# Reshaping a nanobody against a Bacillus DUF2606 protein

The target, a DUF2606 domain-containing protein from the Bacillus cereus group: MNNKEKQPIKDFEIILMKDESPEPSKEIGISIGKTDEEGKVIWRNVRKGNYIIFLPNGETQIVRVNDRDETRVINILL

The starting nanobody: QVQLVETGGGLVQAGGSLRLSCVASGGSENILYTGWFRQAPGKERDFVAGIFLILNATYYQDSVKGRFTISRDNAKNTVYLQMNSLKPEDTAVYYCKAVMRRRDSRGSFPDVWGRGTLVTVSS

In silico complex, binder last:
Amino acid sequence: MNNKEKQPIKDFEIILMKDESPEPSKEIGISIGKTDEEGKVIWRNVRKGNYIIFLPNGETQIVRVNDRDETRVINILL
Amino acid sequence: QVQLVETGGGLVQAGGSLRLSCVASGGSENILYTGWFRQAPGKERDFVAGIFLILNATYYQDSVKGRFTISRDNAKNTVYLQMNSLKPEDTAVYYCKAVMRRRDSRGSFPDVWGRGTLVTVSS
């Protein structure tokens, strides 16, 4: 009987791609740093918009930023 | 439509090396991510290594760090997995996966899989 718990992804460089539906932006993605031992990275002075994070296994997470210049804690658990 | 073909599998003794190739055709410029996965008998398919083709960002499952290297050759539309210091527990069918940059009508990023290549590591 397997109970799988989500685990933090450590030391993983988070690259955000601006979402220009139906595709991510063709511009180079934004690196916001590497996750720490808890799977967290802090993104400061975030511009309003929708963004896509691609995870190590190719899956995606969506980040929606409603206000300009937010500071966000992005927490990656798989 | 993108298609992936893996090559380079085979039988190798423990401690040996193999280089796997994932050749993309039919629109490889639409690929944002290529990853290698493996499935041992009786087990689920597990992530091994991945590369985002923008910025060349790479990452690895802990059990293969320092032994395996993912790389790409854009001129050949090929992503490689160099596997060194192979162990019997690396025995599996290895699959490559590509994730496309354009969402489908359901809002998902489509992925495609190759058919796999068998790697057998004998003790």
């Amino acid at each position: 009987m397997n109970n799988k718990e989500k685990q933090p992804i450590k030391d993983f460089e988070i690259i955000l791609m601006k979402d220009e539906s139906p595709e991510p932006s063709k511009e180079i993605g934004i690196s916001i740093g590497k996750t720490d031992e808890e799977g967290k990275v802090i993104w400061r002075n975030v511009r309003k918009g929708n963004y896509i994070i691609f995870l190590p296994n190719g899956e995606t997470q969506i980040v929606r930023v409603n206000d300009r210049d937010e500071t966000r804690v992005i927490n990656i658990l798989l | 439509q993108v298609q992936l073909v893996e090559t380079g599998g085979g039988l190798v003794q423990a401690g040996g090396s193999l280089r796997l190739s994932c050749v993309a055709s039919g629109g490889s410029e639409n690929i944002l991510y290529t990853g290698w996965f493996r499935q041992a008998p009786g087990k689920e398919r597990d992530f091994v290594a991945g590369i985002f083709l923008i910025l060349n960002a790479t990452y690895y499952q802990d059990s293969v760090k320092g032994r395996f290297t993912i790389s790409r050759d854009n001129a050949k539309n090929t992503v490689y997995l160099q596997m060194n210091s192979l162990k019997p527990e690396d025995t599996a069918v290895y699959y490559c996966k590509a994730v496309m940059r354009r969402r489908d009508s359901r809002g998902s990023f489509p992925d495609v899989w190759g058919r796999g290549t068998l790697v057998t590591v004998s003790s």

Numbering is sequential along each chain, with no antibody scheme. All structures and binding effects described here are computed, not measured.

The site includes the target's hydrophobic Phe12, Ile15, Phe54, Leu55 and Pro56, along with Asn57 and Gly58. The binder meets these with Leu32 and Tyr33 of CDR1, Phe52, Leu55 and Tyr59 of CDR2, Val99 and Phe109 of CDR3, and framework Phe37 and Phe47. Its arginines 101 to 103 face the target's Asp19, Pro22 and Glu23. Each step modifies the baseline, the best design so far.

## Step 1: phenylalanine in place of Tyr33, leucine in place of Phe109

This pair is predicted to destabilize the complex greatly. Tyr33 hydrogen-bonds to the backbone of target Pro56, while Phe109 rests against target Pro24, Ile52, Phe54 and Thr60. The replacements remove a hydroxyl and an aromatic ring, but no reliable pose emerges to show which matters.

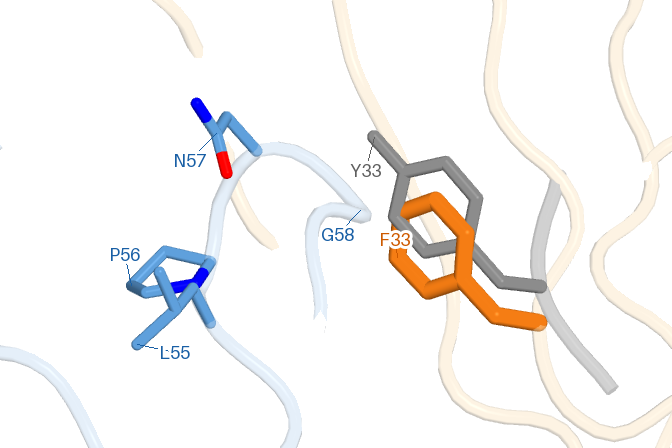
Phenylalanine (orange) in place of Tyr33 (gray), with target Leu55, Pro56, Asn57 and Gly58 (blue). Each close-up shows one of several predicted models, with close polar atoms joined by dashes; only those that persist from model to model count as bonds in the text.

## Step 2: glutamate in place of Leu32, serine in place of Arg103

Predicted stability is about unchanged, and the baseline stays. Position 32 loses target Phe54, and position 103 gives up its salt bridge to target Asp19 and its hold on Pro22. The binder shifts, gaining CDR2 contacts with target Ile9, Phe12 and Ile15 that may compensate.

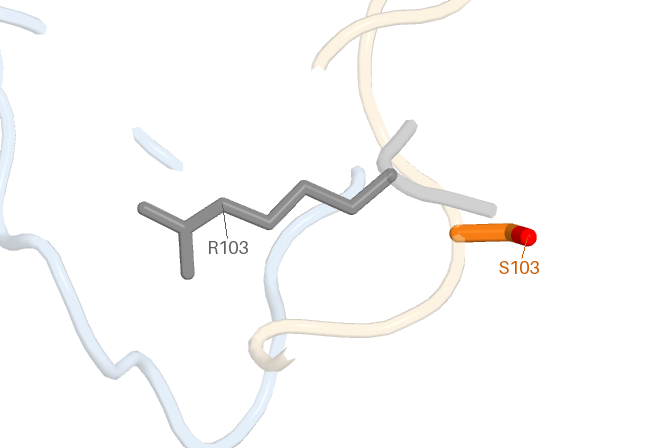
Serine in place of Arg103, with the old binder overlaid on the new pose and no target residue near enough to draw.

## Step 3: alanine in place of Leu32, aspartate in place of Arg102

The prediction is a destabilized complex. Ala32 still reaches target Phe54, but Asp102 cannot keep arginine's salt bridge to target Glu23. The binder moves, and Arg101 loses its own bridge there too. Repulsion between the two carboxylates is a plausible cause.

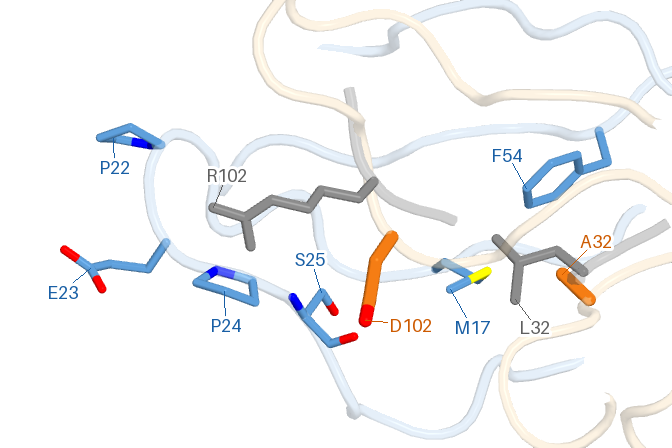
Aspartate at 102 and alanine at 32, with target Pro22, Glu23, Pro24 and Phe54.

## Step 4: arginine in place of Leu32, leucine in place of Tyr59

These replacements are predicted to destabilize the complex. Both keep their predecessors' partners: target Phe54 for Arg32, and target Phe12 and Pro56 for Leu59. Arg102 slips off target Pro22, but otherwise the contacts explain little.

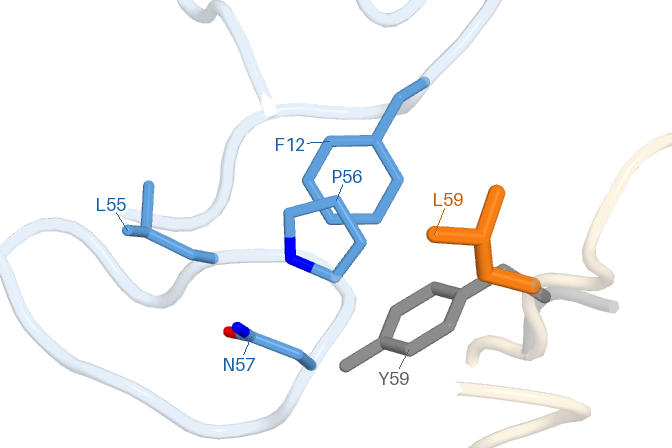
Leucine in place of Tyr59, with target Phe12 and Pro56.

## Step 5: arginine in place of Tyr33, tryptophan in place of Phe52

Strong destabilization is predicted. The original rings together cover the target from Phe54 to Gly58, whereas the variant cannot be placed with confidence. A charge or a larger ring may fit poorly against this uncharged stretch.

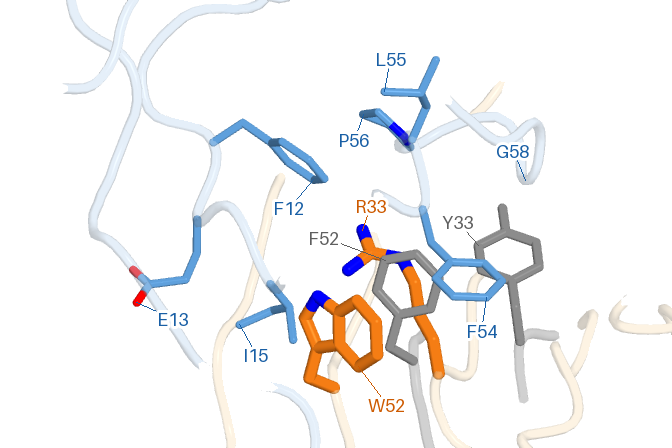
Arginine at 33 and tryptophan at 52, with target Phe12, Phe54, Leu55 and Pro56.

## Step 6: asparagine in place of Ile54, histidine in place of Val99

Together these are predicted to destabilize the complex severely. Binder position 54 has no lasting contact before or after. His99 keeps valine's contact with target Gly58, hydrogen-bonds to its backbone and reaches target Phe54. However, the pose shifts and Tyr33 loses its hydrogen bond and much of its packing, suggesting that the local gain costs more elsewhere.

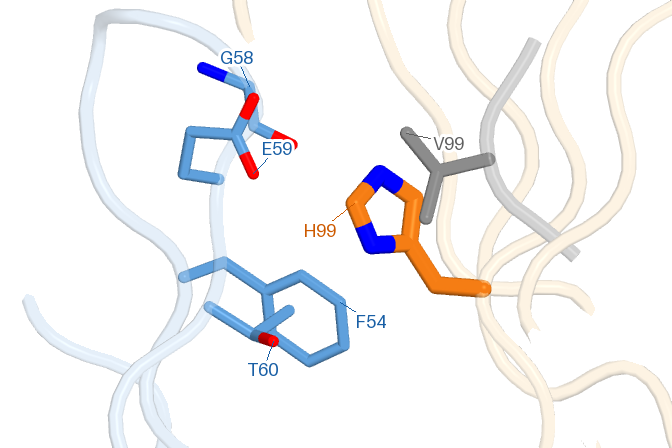
Histidine in place of Val99, with target Phe54, Gly58 and Thr60.

## Step 7: tyrosine in place of Phe52, glycine in place of Ala57

The complex is predicted to be about as stable as before, so neither is kept. Tyr52 preserves the ring's packing and adds hydrogen bonds to the backbone of target Leu55 and Gly58; binder position 57 stays unengaged. Losses elsewhere, including Phe109 against target Phe54, may cancel the gain.

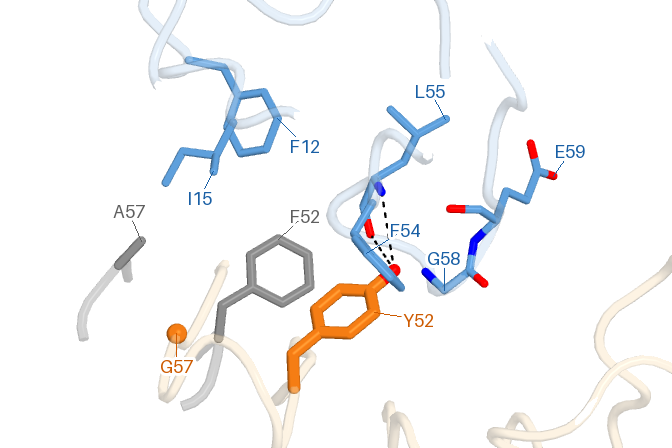
Tyrosine at 52 and glycine at 57, with target Phe54, Leu55 and Gly58.

## Step 8: glutamine in place of Leu32, valine in place of Tyr33

This pair is predicted to stabilize the complex and enters the baseline. Gln32 keeps target Phe54 and adds Met17. Val33 retains only the packing against target Pro56, so tyrosine's hydrogen bond is dispensable here. Phe52 gains target Phe12 and Pro56, and Tyr59 gains target Ile9, perhaps because a smaller residue at 33 lets CDR2 settle closer.

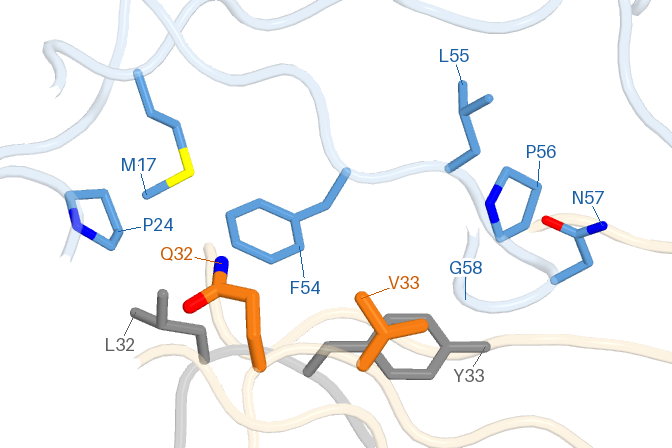
Valine at 33 and glutamine at 32, with target Met17, Phe54 and Pro56.

## Step 9: isoleucine in place of Leu55, tyrosine in place of Arg103

A large destabilization is predicted. In the baseline, binder Leu55 only grazes target Ile28, while Arg103 pairs with target Asp19 and lies against Pro22. The variant has no trustworthy pose. Since serine at 103 is tolerated in step 2, lost charge alone seems insufficient; tyrosine's bulk or isoleucine's branching may contribute.

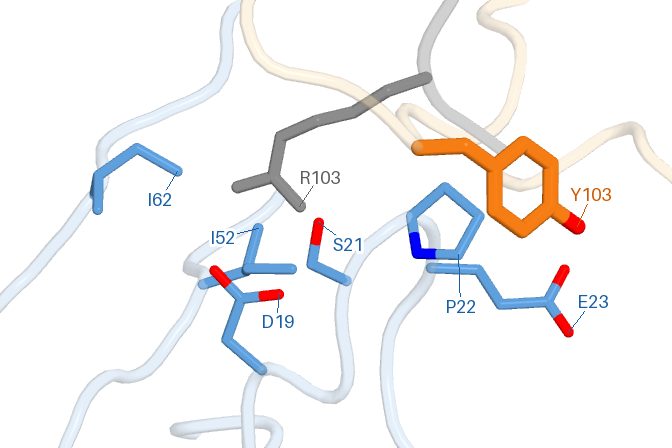
Tyrosine in place of Arg103, overlaid on the earlier pose, with target Asp19, Pro22 and Glu23.

## Step 10: histidine in place of Tyr59, phenylalanine in place of Arg101

The replacements are predicted to destabilize the complex sharply. His59 keeps tyrosine's packing but loses the hydrogen bond to the backbone of target Lys10. Phe101 forfeits arginine's salt bridge to target Glu23 and backbone bond at Ser25. Arg102 and Arg103 also release target Pro22, suggesting that this CDR3 segment loosens as a unit.

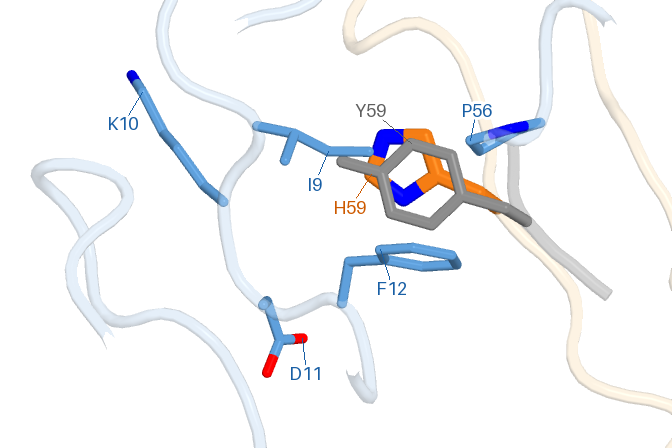
Histidine in place of Tyr59, with target Ile9, Lys10, Phe12 and Pro56.

## Step 11: isoleucine in place of Val33, leucine in place of Tyr59

Here the complex is predicted to be heavily destabilized. Val33 and Tyr59 both touch target Pro56, and Tyr59 also engages target Ile9, Lys10 and Phe12. No dependable pose reveals the new contacts. Leu59 also appears in step 4, which casts suspicion on it without isolating it.

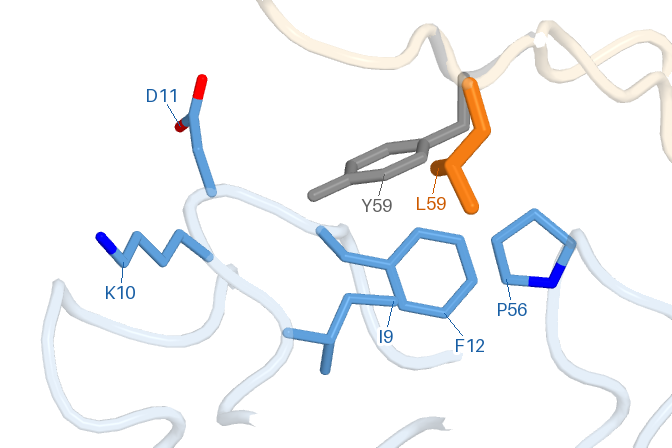
Leucine in place of Tyr59, overlaid on the earlier pose, with target Ile9, Lys10, Phe12 and Pro56.

## Step 12: tryptophan in place of both Phe52 and Arg103

The two tryptophans are predicted to destabilize the complex greatly. Phe52 already sits among target Phe12, Phe54, Leu55 and Pro56, and Arg103 bridges to target Asp19. The variant's placement is uncertain, but excess bulk would be consistent with steps 5 and 9.

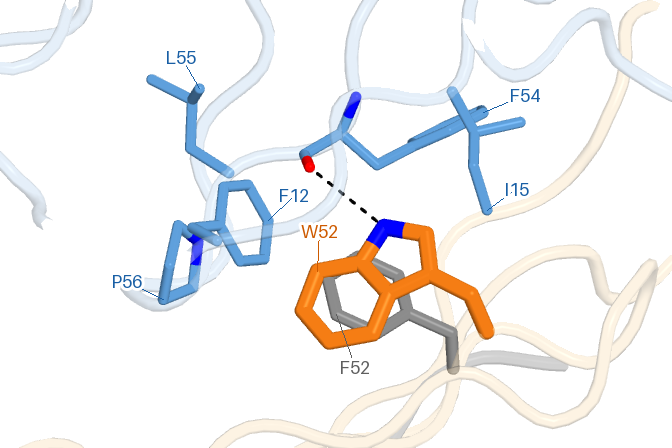
Tryptophan in place of Phe52, with target Phe12, Phe54, Leu55 and Pro56.

## Step 13: leucine in place of Phe52, arginine in place of Ile54

Stabilization is predicted, and both replacements are carried forward. The smaller Leu52 keeps target Phe12 and Pro56. Where Ile54 only brushes the surface, Arg54 lies along target Lys26 and hydrogen-bonds to its backbone, a task suited to a long hydrogen-bond donor. Other CDR2 residues gain contacts with target Phe12, Ile15 and Leu78.

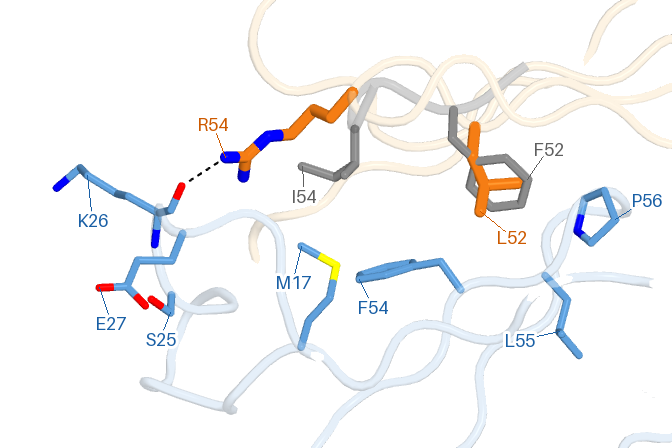
Leucine at 52 and arginine at 54, with target Met17, Lys26, Phe54 and Pro56.

## Step 14: proline in place of Gly35, isoleucine in place of Leu52

These are predicted to stabilize the complex, and both join the baseline. Gly35 hardly reaches the target, whereas proline's ring meets target Asn57. Binder Ile52 adds target Phe54 and Leu55 to leucine's contacts, and Arg54 gains target Met17 and a backbone bond at Ser25. Closer shape matching probably underlies the joint benefit.

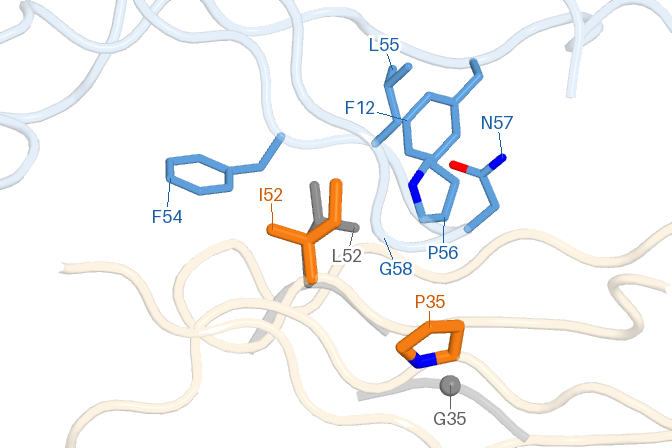
Isoleucine at 52 and proline at 35, with target Phe12, Phe54, Leu55, Pro56 and Asn57.

## Step 15: methionine in place of Arg102, leucine in place of Phe109

The predicted effect is severe destabilization. Uncharged Met102 loses target Pro22 and the salt bridge to Glu23, while Leu109 leaves target Ile52, Phe54 and Thr60. The binder shifts and Arg54 releases target Lys26, as might follow from losing two CDR3 anchors.

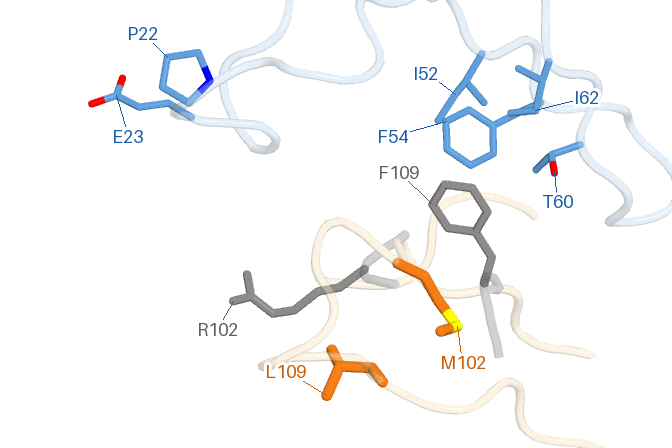
Methionine at 102 and leucine at 109, with target Pro22, Glu23, Ile52, Phe54 and Thr60.

## Step 16: glycine in place of Pro35, leucine in place of Phe109

This combination is predicted to destabilize the complex strongly. Gly35 loses target Asn57, and several contacts gained in step 14 disappear. Leu109 touches the same residues as phenylalanine, though perhaps less fully. Either replacement could be responsible.

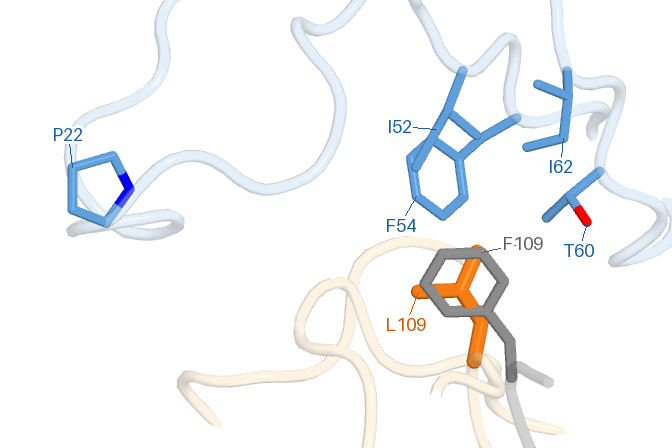
Leucine in place of Phe109, with target Ile52, Phe54 and Thr60.

## Step 17: leucine in place of Pro35, lysine in place of Arg54

A greatly destabilized complex is predicted. In the baseline, Pro35 meets target Asn57 and Arg54 bonds to the backbone of target Ser25, Lys26 and Glu27. Lysine keeps the charge but lacks arginine's broad array of donors, and leucine may crowd position 35. Without a reliable pose, both explanations remain tentative.

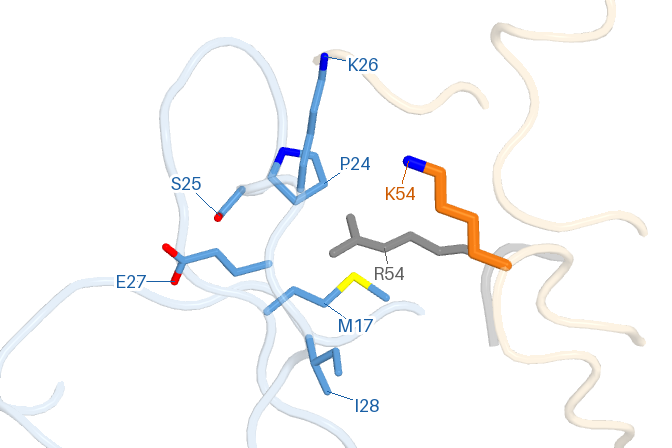
Lysine in place of Arg54, overlaid on the earlier pose, with target Met17, Ser25, Lys26 and Glu27.

## The resulting design

The best design overall comes from step 14: QVQLVETGGGLVQAGGSLRLSCVASGGSENIQVTPWFRQAPGKERDFVAGIILRLNATYYQDSVKGRFTISRDNAKNTVYLQMNSLKPEDTAVYYCKAVMRRRDSRGSFPDVWGRGTLVTVSS

It carries Gln32, Val33, Pro35, Ile52 and Arg54. Its complex is predicted to be far more stable than the starting one, with a confidently modelled interface.

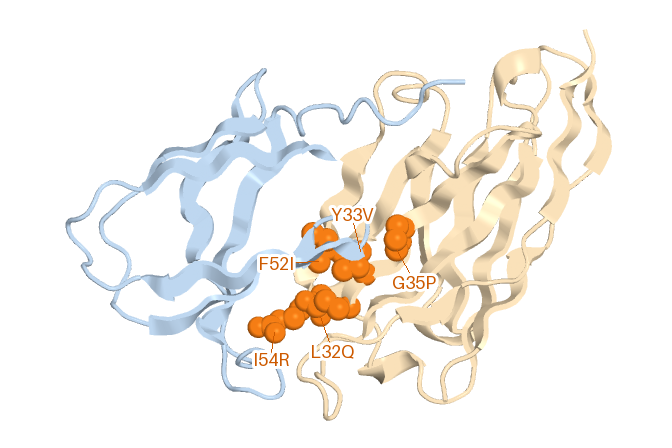
The final complex, with the target pale blue, the binder pale orange and side chains differing from the start as orange spheres.

## What this target wants from a binder

Because replacements come in pairs, preferences at single positions are inferences.

Against the target's Phe12 and its Phe54 to Gly58 stretch, the predictions favor compact nonpolar side chains: binder Val33, Pro35 and Ile52, with Gln32 alongside. They also favor keeping aromatic Tyr59, which combines packing with a backbone hydrogen bond, and Phe109, which covers target Ile52, Phe54 and Thr60.

Along the target's polar loop, they favor arginine: at binder position 54 for the backbone of target Ser25 to Glu27, and at 101 and 102 for target Glu23. Arg103 pairs with target Asp19 but appears less essential.

The predictions argue against pairs that put tryptophan at binder position 52, large aromatics at 103, histidine at 99 or leucine at 59 or 109, and against those removing Pro35, Arg54, Arg101 or Arg102. An added hydrogen bond brings no predicted gain in steps 6 and 7, so judge each new contact alongside the packing lost around it.